# Shaping a nanobody against a DUF1643 domain-containing protein

The target, a DUF1643 domain-containing protein: MFYTDKKNIESIVVMSTNNEYRYRLTRTWDSEKKFVGVLMLNPSKANSLKTDDTIMNLTNYLIDNNYGGVDIVNMYAYMATKPSDLQYRDLAYEVYNDSYITDVAAERDMLVIAWGSDIKKYVKRKREVETLLLPYAHKLQCLEDLQGKSPRHPLLLSKDWGLVPYKFRYIK

The starting nanobody, numbered sequentially along its chain: QVQLVESGGGLVQPGGRLRLSCAASGFKFPISLMQWYRQSPGTERELVAAINGILDKTDYGDSVKGRFTISRDNAKTTVYLEMNSLKPEDTATYYCSAFARFRDYWGRGTQVTVSS

Predicted structure:
Amino acid sequence: MFYTDKKNIESIVVMSTNNEYRYRLTRTWDSEKKFVGVLMLNPSKANSLKTDDTIMNLTNYLIDNNYGGVDIVNMYAYMATKPSDLQYRDLAYEVYNDSYITDVAAERDMLVIAWGSDIKKYVKRKREVETLLLPYAHKLQCLEDLQGKSPRHPLLLSKDWGLVPYKFRYIK
Amino acid sequence: QVQLVESGGGLVQPGGRLRLSCAASGFKFPISLMQWYRQSPGTERELVAAINGILDKTDYGDSVKGRFTISRDNAKTTVYLEMNSLKPEDTATYYCSAFARFRDYWGRGTQVTVSS
């Protein structure tokens, strides 16, 4: 006895015209289920079609936890190859990124803070983003690993990691 | 309907001052970013100034830093550009832009001409 199961995935990306800035990546696999906003450091190499390990791990985790889509934004829109390249970002393109962060936070019931657990990196920018998210504090979650570290980035995401409330750490 | 209406443009001598205004109306949701752009014939639009409504963060293009100031009214429906120490190279059409709910909106522009 066999059956066929067909699923569709809709993937939408918002890019700058020079293709160097990704403001938002939305993937939908079940429109009847809730979507999750996710805030990371800067865009990965994934595009509207091609995936990478970060997006794959996040998508599978959300599927297993009964969510129907993901809305990805970042602390930076610039698609830097390495962290030091962020210094070369152009204001004319980057200025829109804060608005995508707040618009996704407003639209979704939950926003997962996933910029990584290193408390000493990007402190000024993390403070700015936490300030942007003040109206949405009740929606904030993060990934916590088995050692209790949070907020974890999804690159090494395990099915055994949990979603826990995110409390602001860079503003008072 | 959503509208952005610029005003305050005109002819001014080098070293002069102008104040541009942009009134936003018809938005049924908060405006998260308001900006001024300018464009001279034969060039691409250039970011002049931006103001984020939540961070009180202002940003300026390199060519206008220290001379131009962007601000908003208390109701956050009007944005201003105070232009001081104007130079002939500031001659352009100045456009107001708003970004809200994943979309940008543009005014029709106001002309600024800096000439003797």

All structures and binding effects here are computed predictions, not experimental measurements.

## CDR3 and CDR2 against the target's helices

Problem: Binder F102, in CDR3, touches target R24, Y100, D103, V104 and E107. Does F102L undermine what the starting design does well?

Solution: No, predicted binding improves, and this becomes the working design. Leucine covers a smaller patch, target S99, Y100 and D103, and backbone hydrogen bonds to D103 disappear. The contacts do not readily explain the gain.

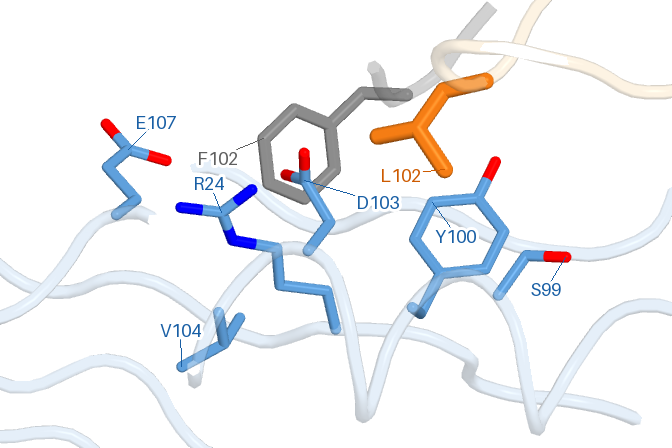
F102L beside target Y100 and D103, with the old side chain gray, the new one orange and target residues blue. The close-ups each come from a single predicted structure, whose polar contacts are dashed; some don't hold up in repeat predictions, and the text doesn't count them.

Problem: Binder L55 touches target E128, T131 and L132, binder K57 pairs with E128, and binder F99 lies against target Y96, S99 and Y100. What do L55W, K57N and F99V do to binding?

Solution: They sharply weaken predicted binding, and no reliable pose emerges. Added bulk, a lost charge or a lost aromatic ring could each be responsible.

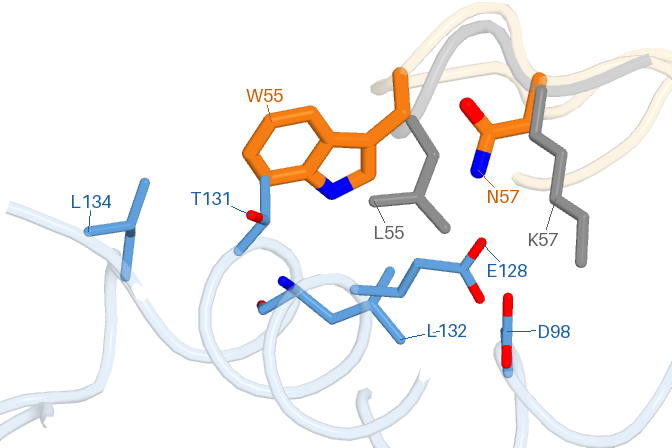
L55W and K57N overlaid on the earlier pose, near target E128, T131 and L132.

Problem: Binder L55 meets target E128, T131 and L132, while binder T58 makes no lasting contact. Are L55I and T58L bad news?

Solution: No, good news: predicted binding rises, and both join the working design. Isoleucine keeps target T131 and L132 but leaves E128. Elsewhere, binder D104 replaces binder Y37 in hydrogen bonding to target Y96. Position 58 still stays clear of the target, but neither mutation can take sole credit.

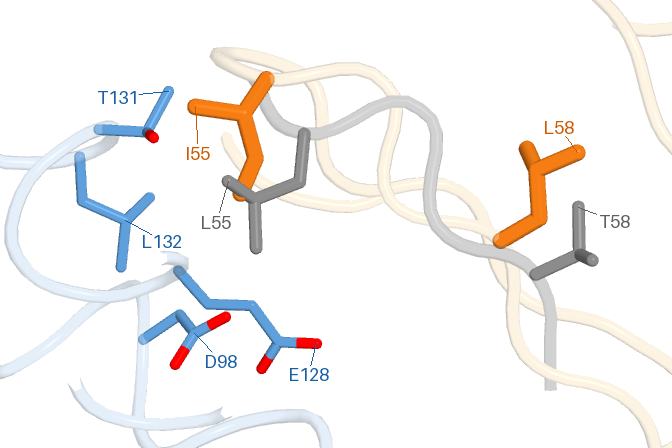
L55I and T58L with target E128, T131 and L132.

## Around target Y96, S99 and Y100

Problem: Binder S32 hydrogen bonds to target S99, and binder L102 touches target S99, Y100 and D103. Which binds more tightly, the working design or a variant with S32T and L102F?

Solution: The working design, by a wide predicted margin. Phenylalanine reaches target R24 and regains its backbone bond to D103, but threonine only grazes S99, and binder Q35 loses its bond to target Y96. Those polar losses may outweigh the gains.

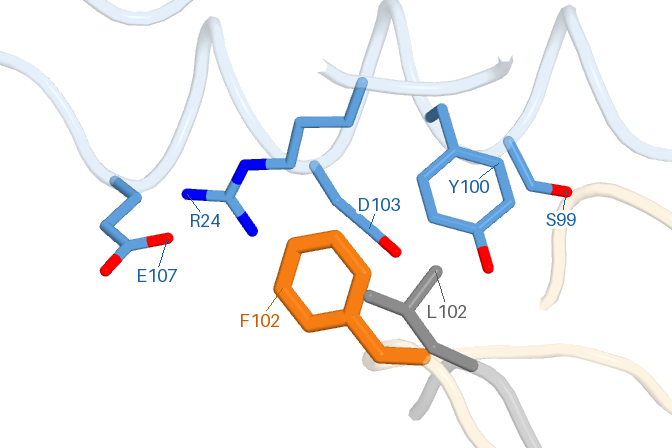
L102F among target R24, Y100 and D103.

Problem: Binder L102 rests on target S99, Y100 and D103, and binder D104 hydrogen bonds to target Y96. Are L102V and D104M likely to reinforce the interaction?

Solution: No, they are predicted to undermine it badly. Valine reaches only target Y100, and methionine touches Y96 without the hydrogen bond. Shorter reach and the missing carboxylate plausibly both matter.

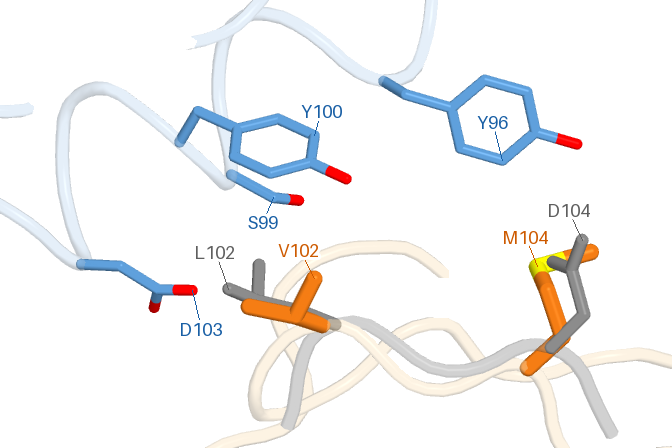
L102V and D104M with target Y96, Y100 and D103.

Problem: Binder L33 sits against target V95 and Y96, binder K57 pairs with target E128, and binder L102 meets target S99, Y100 and D103. Would we regret ordering L33W, K57R and L102I?

Solution: Probably; predicted binding gets much worse. Tryptophan leaves target Y96 and bonds to D98, arginine keeps the salt bridge, and isoleucine touches only Y100. The pose shifts, perhaps to accommodate the large indole, and binder Q35 and D104 lose their bonds to target Y96.

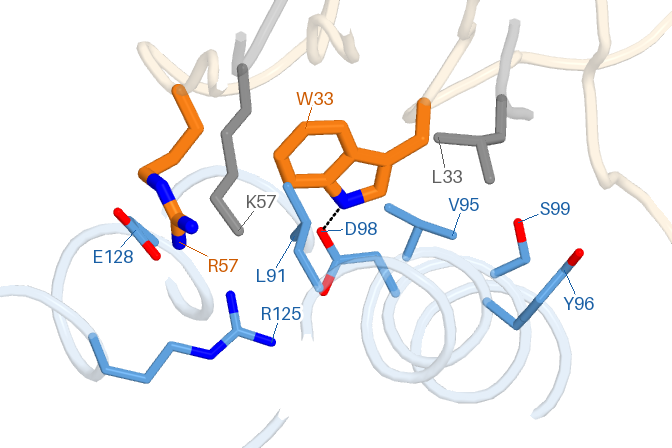
L33W and K57R with target V95, Y96, D98 and E128.

Problem: Binder D59 touches target L91 and V95, and binder L102 still meets target S99, Y100 and D103. Do D59E and L102F undermine the working design?

Solution: No, the variant keeps pace in the predictions, though it is not adopted. Glutamate keeps only target L91, while phenylalanine spreads to R24, V104 and E107. Binder D104 lets go of target Y96, so gains and losses may cancel.

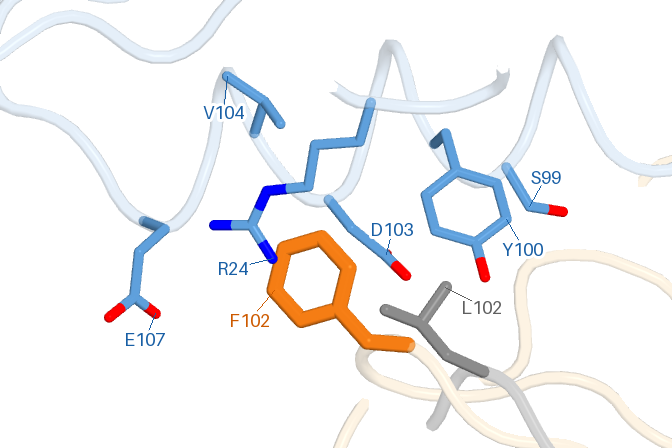
L102F with target R24, Y100, V104 and E107.

## CDR2 and the neighbouring hydrophobic contacts

Problem: Binder K57 pairs with target E128, binder D59 touches target L91 and V95, and binder F99 covers target Y96, S99 and Y100. What do K57N, D59L and F99I do to binding?

Solution: They greatly weaken predicted binding, leaving no trustworthy pose. The earlier design lacking both this lysine and this ring fared likewise, suggesting that at least one is important.

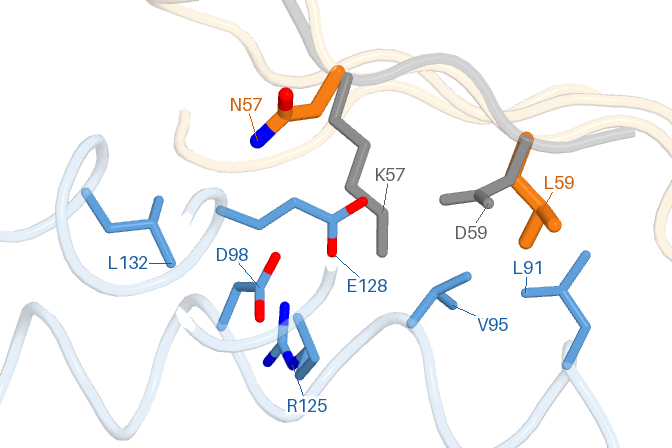
K57N and D59L overlaid on the earlier pose, near target L91, V95 and E128.

Problem: Binder I55 touches target T131 and L132, and binder L102 touches target S99, Y100 and D103. Are the reversions I55L and L102F bad news?

Solution: Yes, predicted binding suffers heavily. Both residues recover their original contacts, but binder D104 leaves target Y96 and binder I54 leaves target T102. Broader contact locally may come at a cost elsewhere.

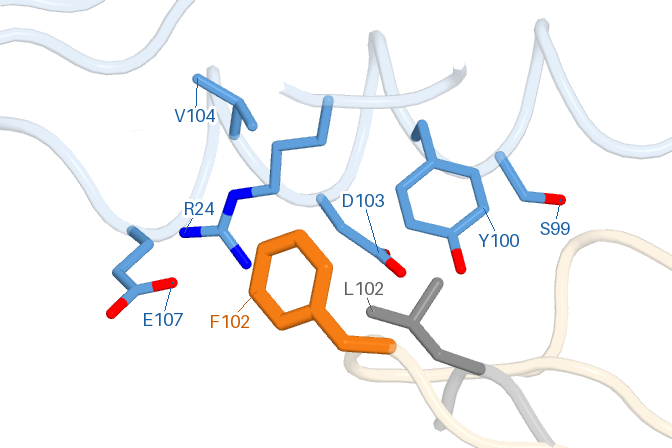
L102F against target R24, Y100, D103 and V104.

Problem: Binder Q35 hydrogen bonds to target Y96, binder F99 covers target Y96, S99 and Y100, and binder L102 adjoins it, reaching target D103. Which binds more tightly, the working design or one with Q35I, F99T and L102I?

Solution: The working design is predicted to. Binder I35 touches target Y96 but its side chain cannot hydrogen bond, binder T99 merely brushes the helix, and binder I102 loses target S99. A looser hold around the target's tyrosines is the likely cost.

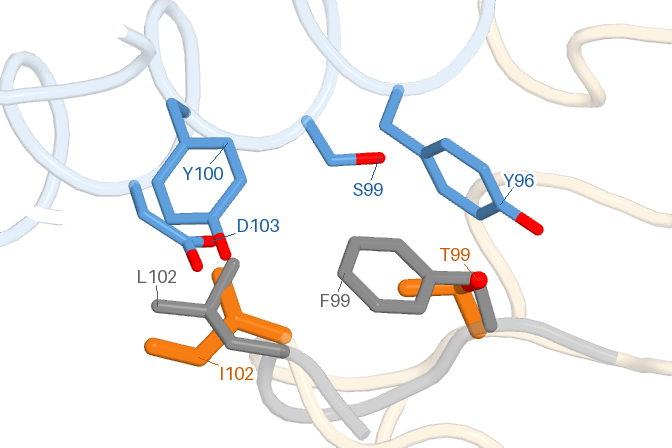
L102I and F99T with target Y96, S99, Y100 and D103.

Problem: Binder L33 lies against target V95 and Y96, and binder I54 against target T102. Are L33Y and I54V likely to reinforce the interaction?

Solution: No, they are expected to weaken it. Tyrosine moves to target D98 and S99 and bonds to T102, while valine meets L132. Binder S32 and Q35 lose their hydrogen bonds. As with tryptophan, a large ring at binder position 33 may unsettle its neighbours.

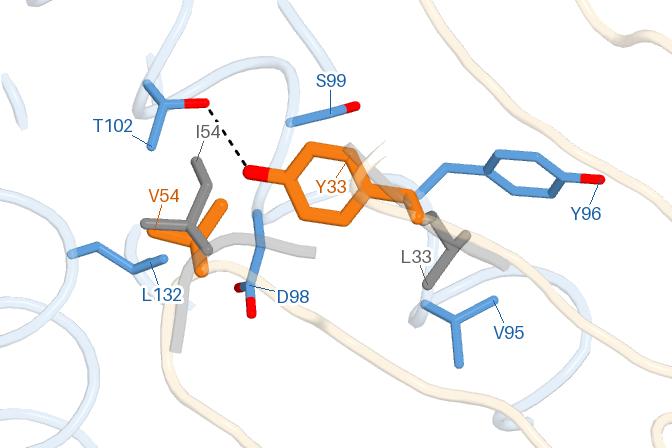
L33Y and I54V with target Y96, D98, T102 and L132.

## CDR3 from target Y96 to E107, and the loops beside it

Problem: Binder S32 bonds to target S99 and binder D104 to target Y96, while binder R101 has no lasting partner. Would we regret ordering S32T, R101Y and D104E?

Solution: No, predicted binding improves, and all three enter the working design. Threonine and glutamate preserve the existing hydrogen bonds, and tyrosine finds no stable contact. Binder Y37 now also bonds to target Y96, and binder N52 to target D98. Perhaps the longer glutamate makes Y96 easier to share, though no mutation is tested alone.

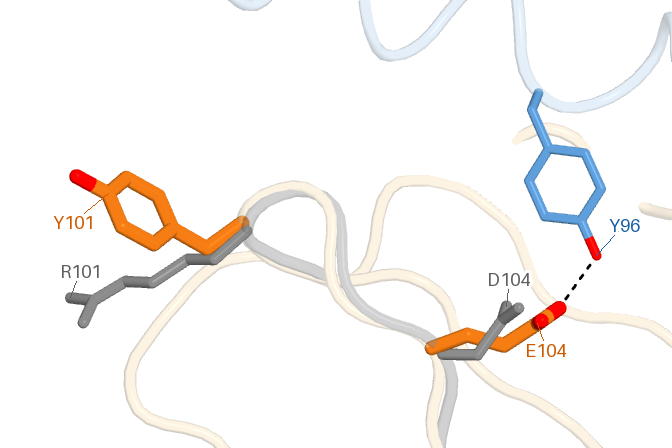
D104E and R101Y with target Y96.

Problem: Binder G53 makes no lasting contact, and binder L102 meets target S99, Y100 and D103. Do G53L and L102F undermine what the working design does well?

Solution: No, they build on it with a large predicted gain, and both are carried forward. Phenylalanine contacts target R24, Y100, D103 and V104. Binder Y101 now leans on and hydrogen bonds to target E107, and both aromatic residues bond through their backbones to target D103. Binder L53 stays off the target but might restrict the loop's flexibility. Given its earlier showings, phenylalanine's value seems to depend on its surroundings.

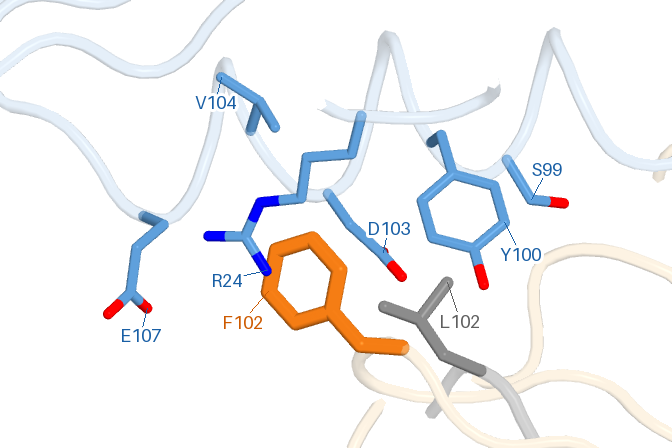
L102F with target R24, Y100, D103, V104 and E107.

Problem: Binder L53 and L58 have no regular target partners, while binder Y101 engages target D103 and E107. What do L53P, L58M and Y101R do to binding?

Solution: They weaken it severely in the predictions. None of the new residues holds the target, and binder T32 loses its bond to target S99. Proline, which constrains the backbone and lacks an amide hydrogen, may distort CDR2.

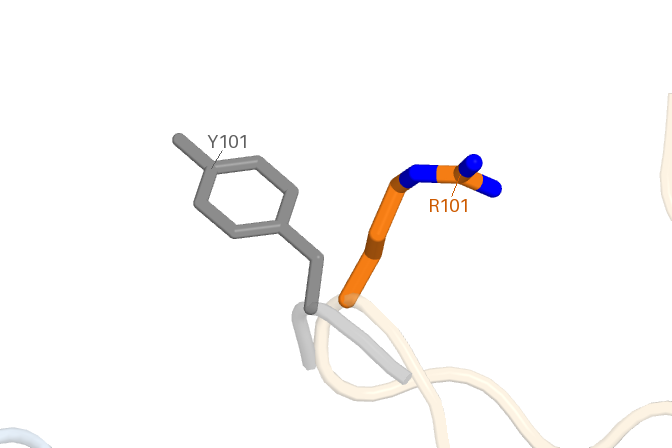
Y101R, with the old binder overlaid on the new pose and no target residue near enough to draw.

Problem: Suppose binder L53 stays, and we change only the noncontacting L58 and the Y101 that holds target D103 and E107. Are L58M and Y101R bad news?

Solution: Yes, predicted binding suffers, though less. Arginine keeps the backbone bond to target D103 but misses E107, a plausible cost. This design differs from the previous one only at binder position 53, implicating proline in the extra damage.

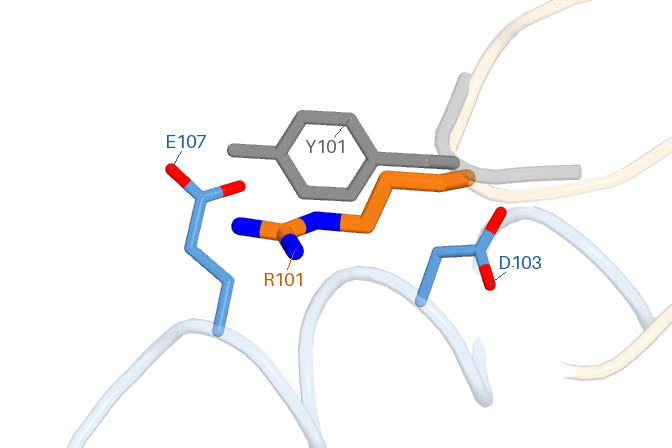
Y101R beside target D103 and E107.

Problem: Binder T32 bonds to target S99, and binder Y101 to target D103 and E107. Which binds more tightly, the working design or one with T32S and Y101R?

Solution: Neither; the predictions look equivalent, and the working design stays. Serine keeps the bond to target S99, and this time arginine forms a salt bridge with E107 while retaining D103. That pairing may stand in for tyrosine's contact.

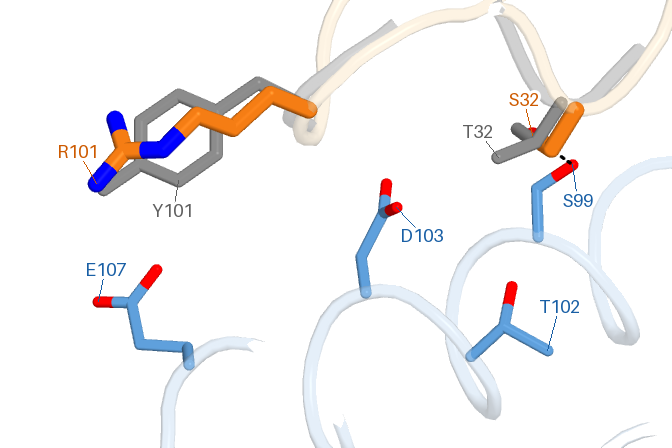
Y101R and T32S with target S99, D103 and E107.

## The patch around target E128 and L132

Problem: Binder I55 rests on target T131 and L132, and binder Y101 holds target D103 and E107. Are I55L and Y101R likely to reinforce the interaction?

Solution: No, it is predicted to weaken. Leucine adds target E128, but arginine misses E107, and binder T32 switches its hydrogen bond from target S99 to T102. Each Y101R design that loses target E107 fares worse, suggesting that this contact matters.

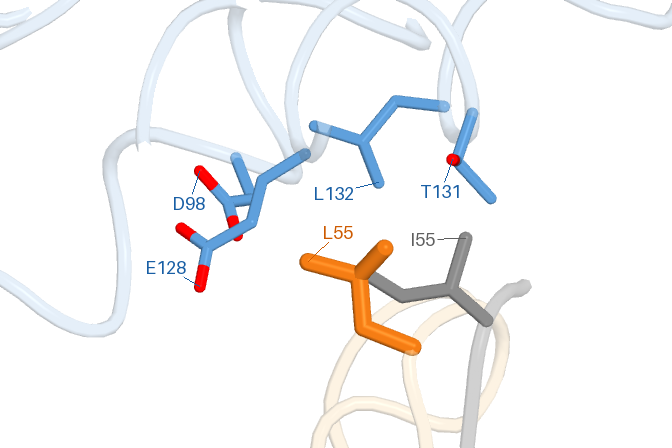
I55L against target E128, T131 and L132.

Problem: Binder I55 touches target T131 and L132, while binder K57 pairs with target E128 near the like-charged R125. Would we regret ordering I55L and K57R?

Solution: Not really; predicted binding is about unchanged, and neither is adopted. Leucine again adds target E128. Arginine bridges to both target D98 and E128 but remains near R125, where repulsion may limit any benefit.

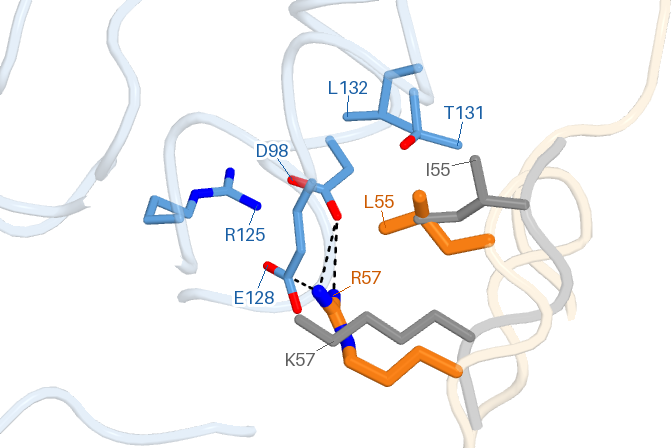
I55L and K57R with target D98, R125, E128 and L132.

## The whole interface

The best design is the one made by G53L and L102F. It differs from the start by S32T, G53L, L55I, T58L, R101Y and D104E, and is predicted to bind far better, with a confidently modelled interface.

Its sequence: QVQLVESGGGLVQPGGRLRLSCAASGFKFPITLMQWYRQSPGTERELVAAINLIIDKLDYGDSVKGRFTISRDNAKTTVYLEMNSLKPEDTATYYCSAFAYFREYWGRGTQVTVSS

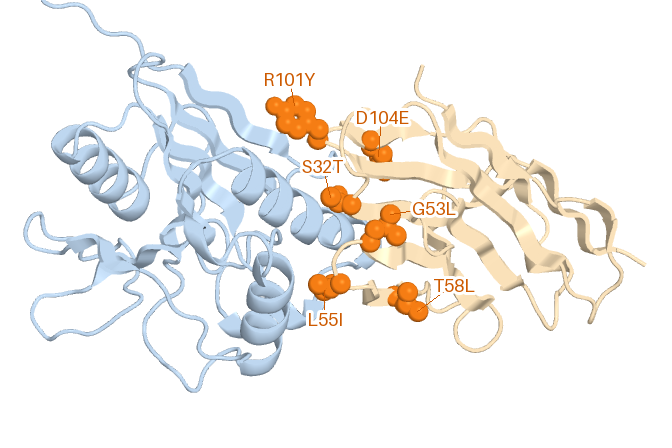
The final complex, with the target pale blue, the binder pale orange and side chains that differ from the start as orange spheres.

The predictions favor a binder that surrounds target Y96, with hydrophobic support from binder L33 and F99 and hydrogen bonds from binder Q35, Y37 and E104. A small hydroxyl side chain at binder position 32 suits target S99. Further along, they favor aromatic residues at binder positions 101 and 102, covering target R24, Y100, V104 and E107 while their backbones bond to D103. Phenylalanine at 102 is part of a gain only in the design that also carries binder L53 and Y101; in the starting background, leucine does better.

In CDR2, the predictions favor an aliphatic residue at 55, preferably isoleucine, against target T131 and L132, and a positive charge at 57 facing target E128. Binder leucines at 53 and 58 accompany gains without steady target contact.

They argue against proline at binder position 53 and, less certainly because the mutations come in groups, against large rings at 33 or 55, smaller side chains at 99, valine or isoleucine at 102, asparagine at 57, and nonpolar replacements at 35 or 104.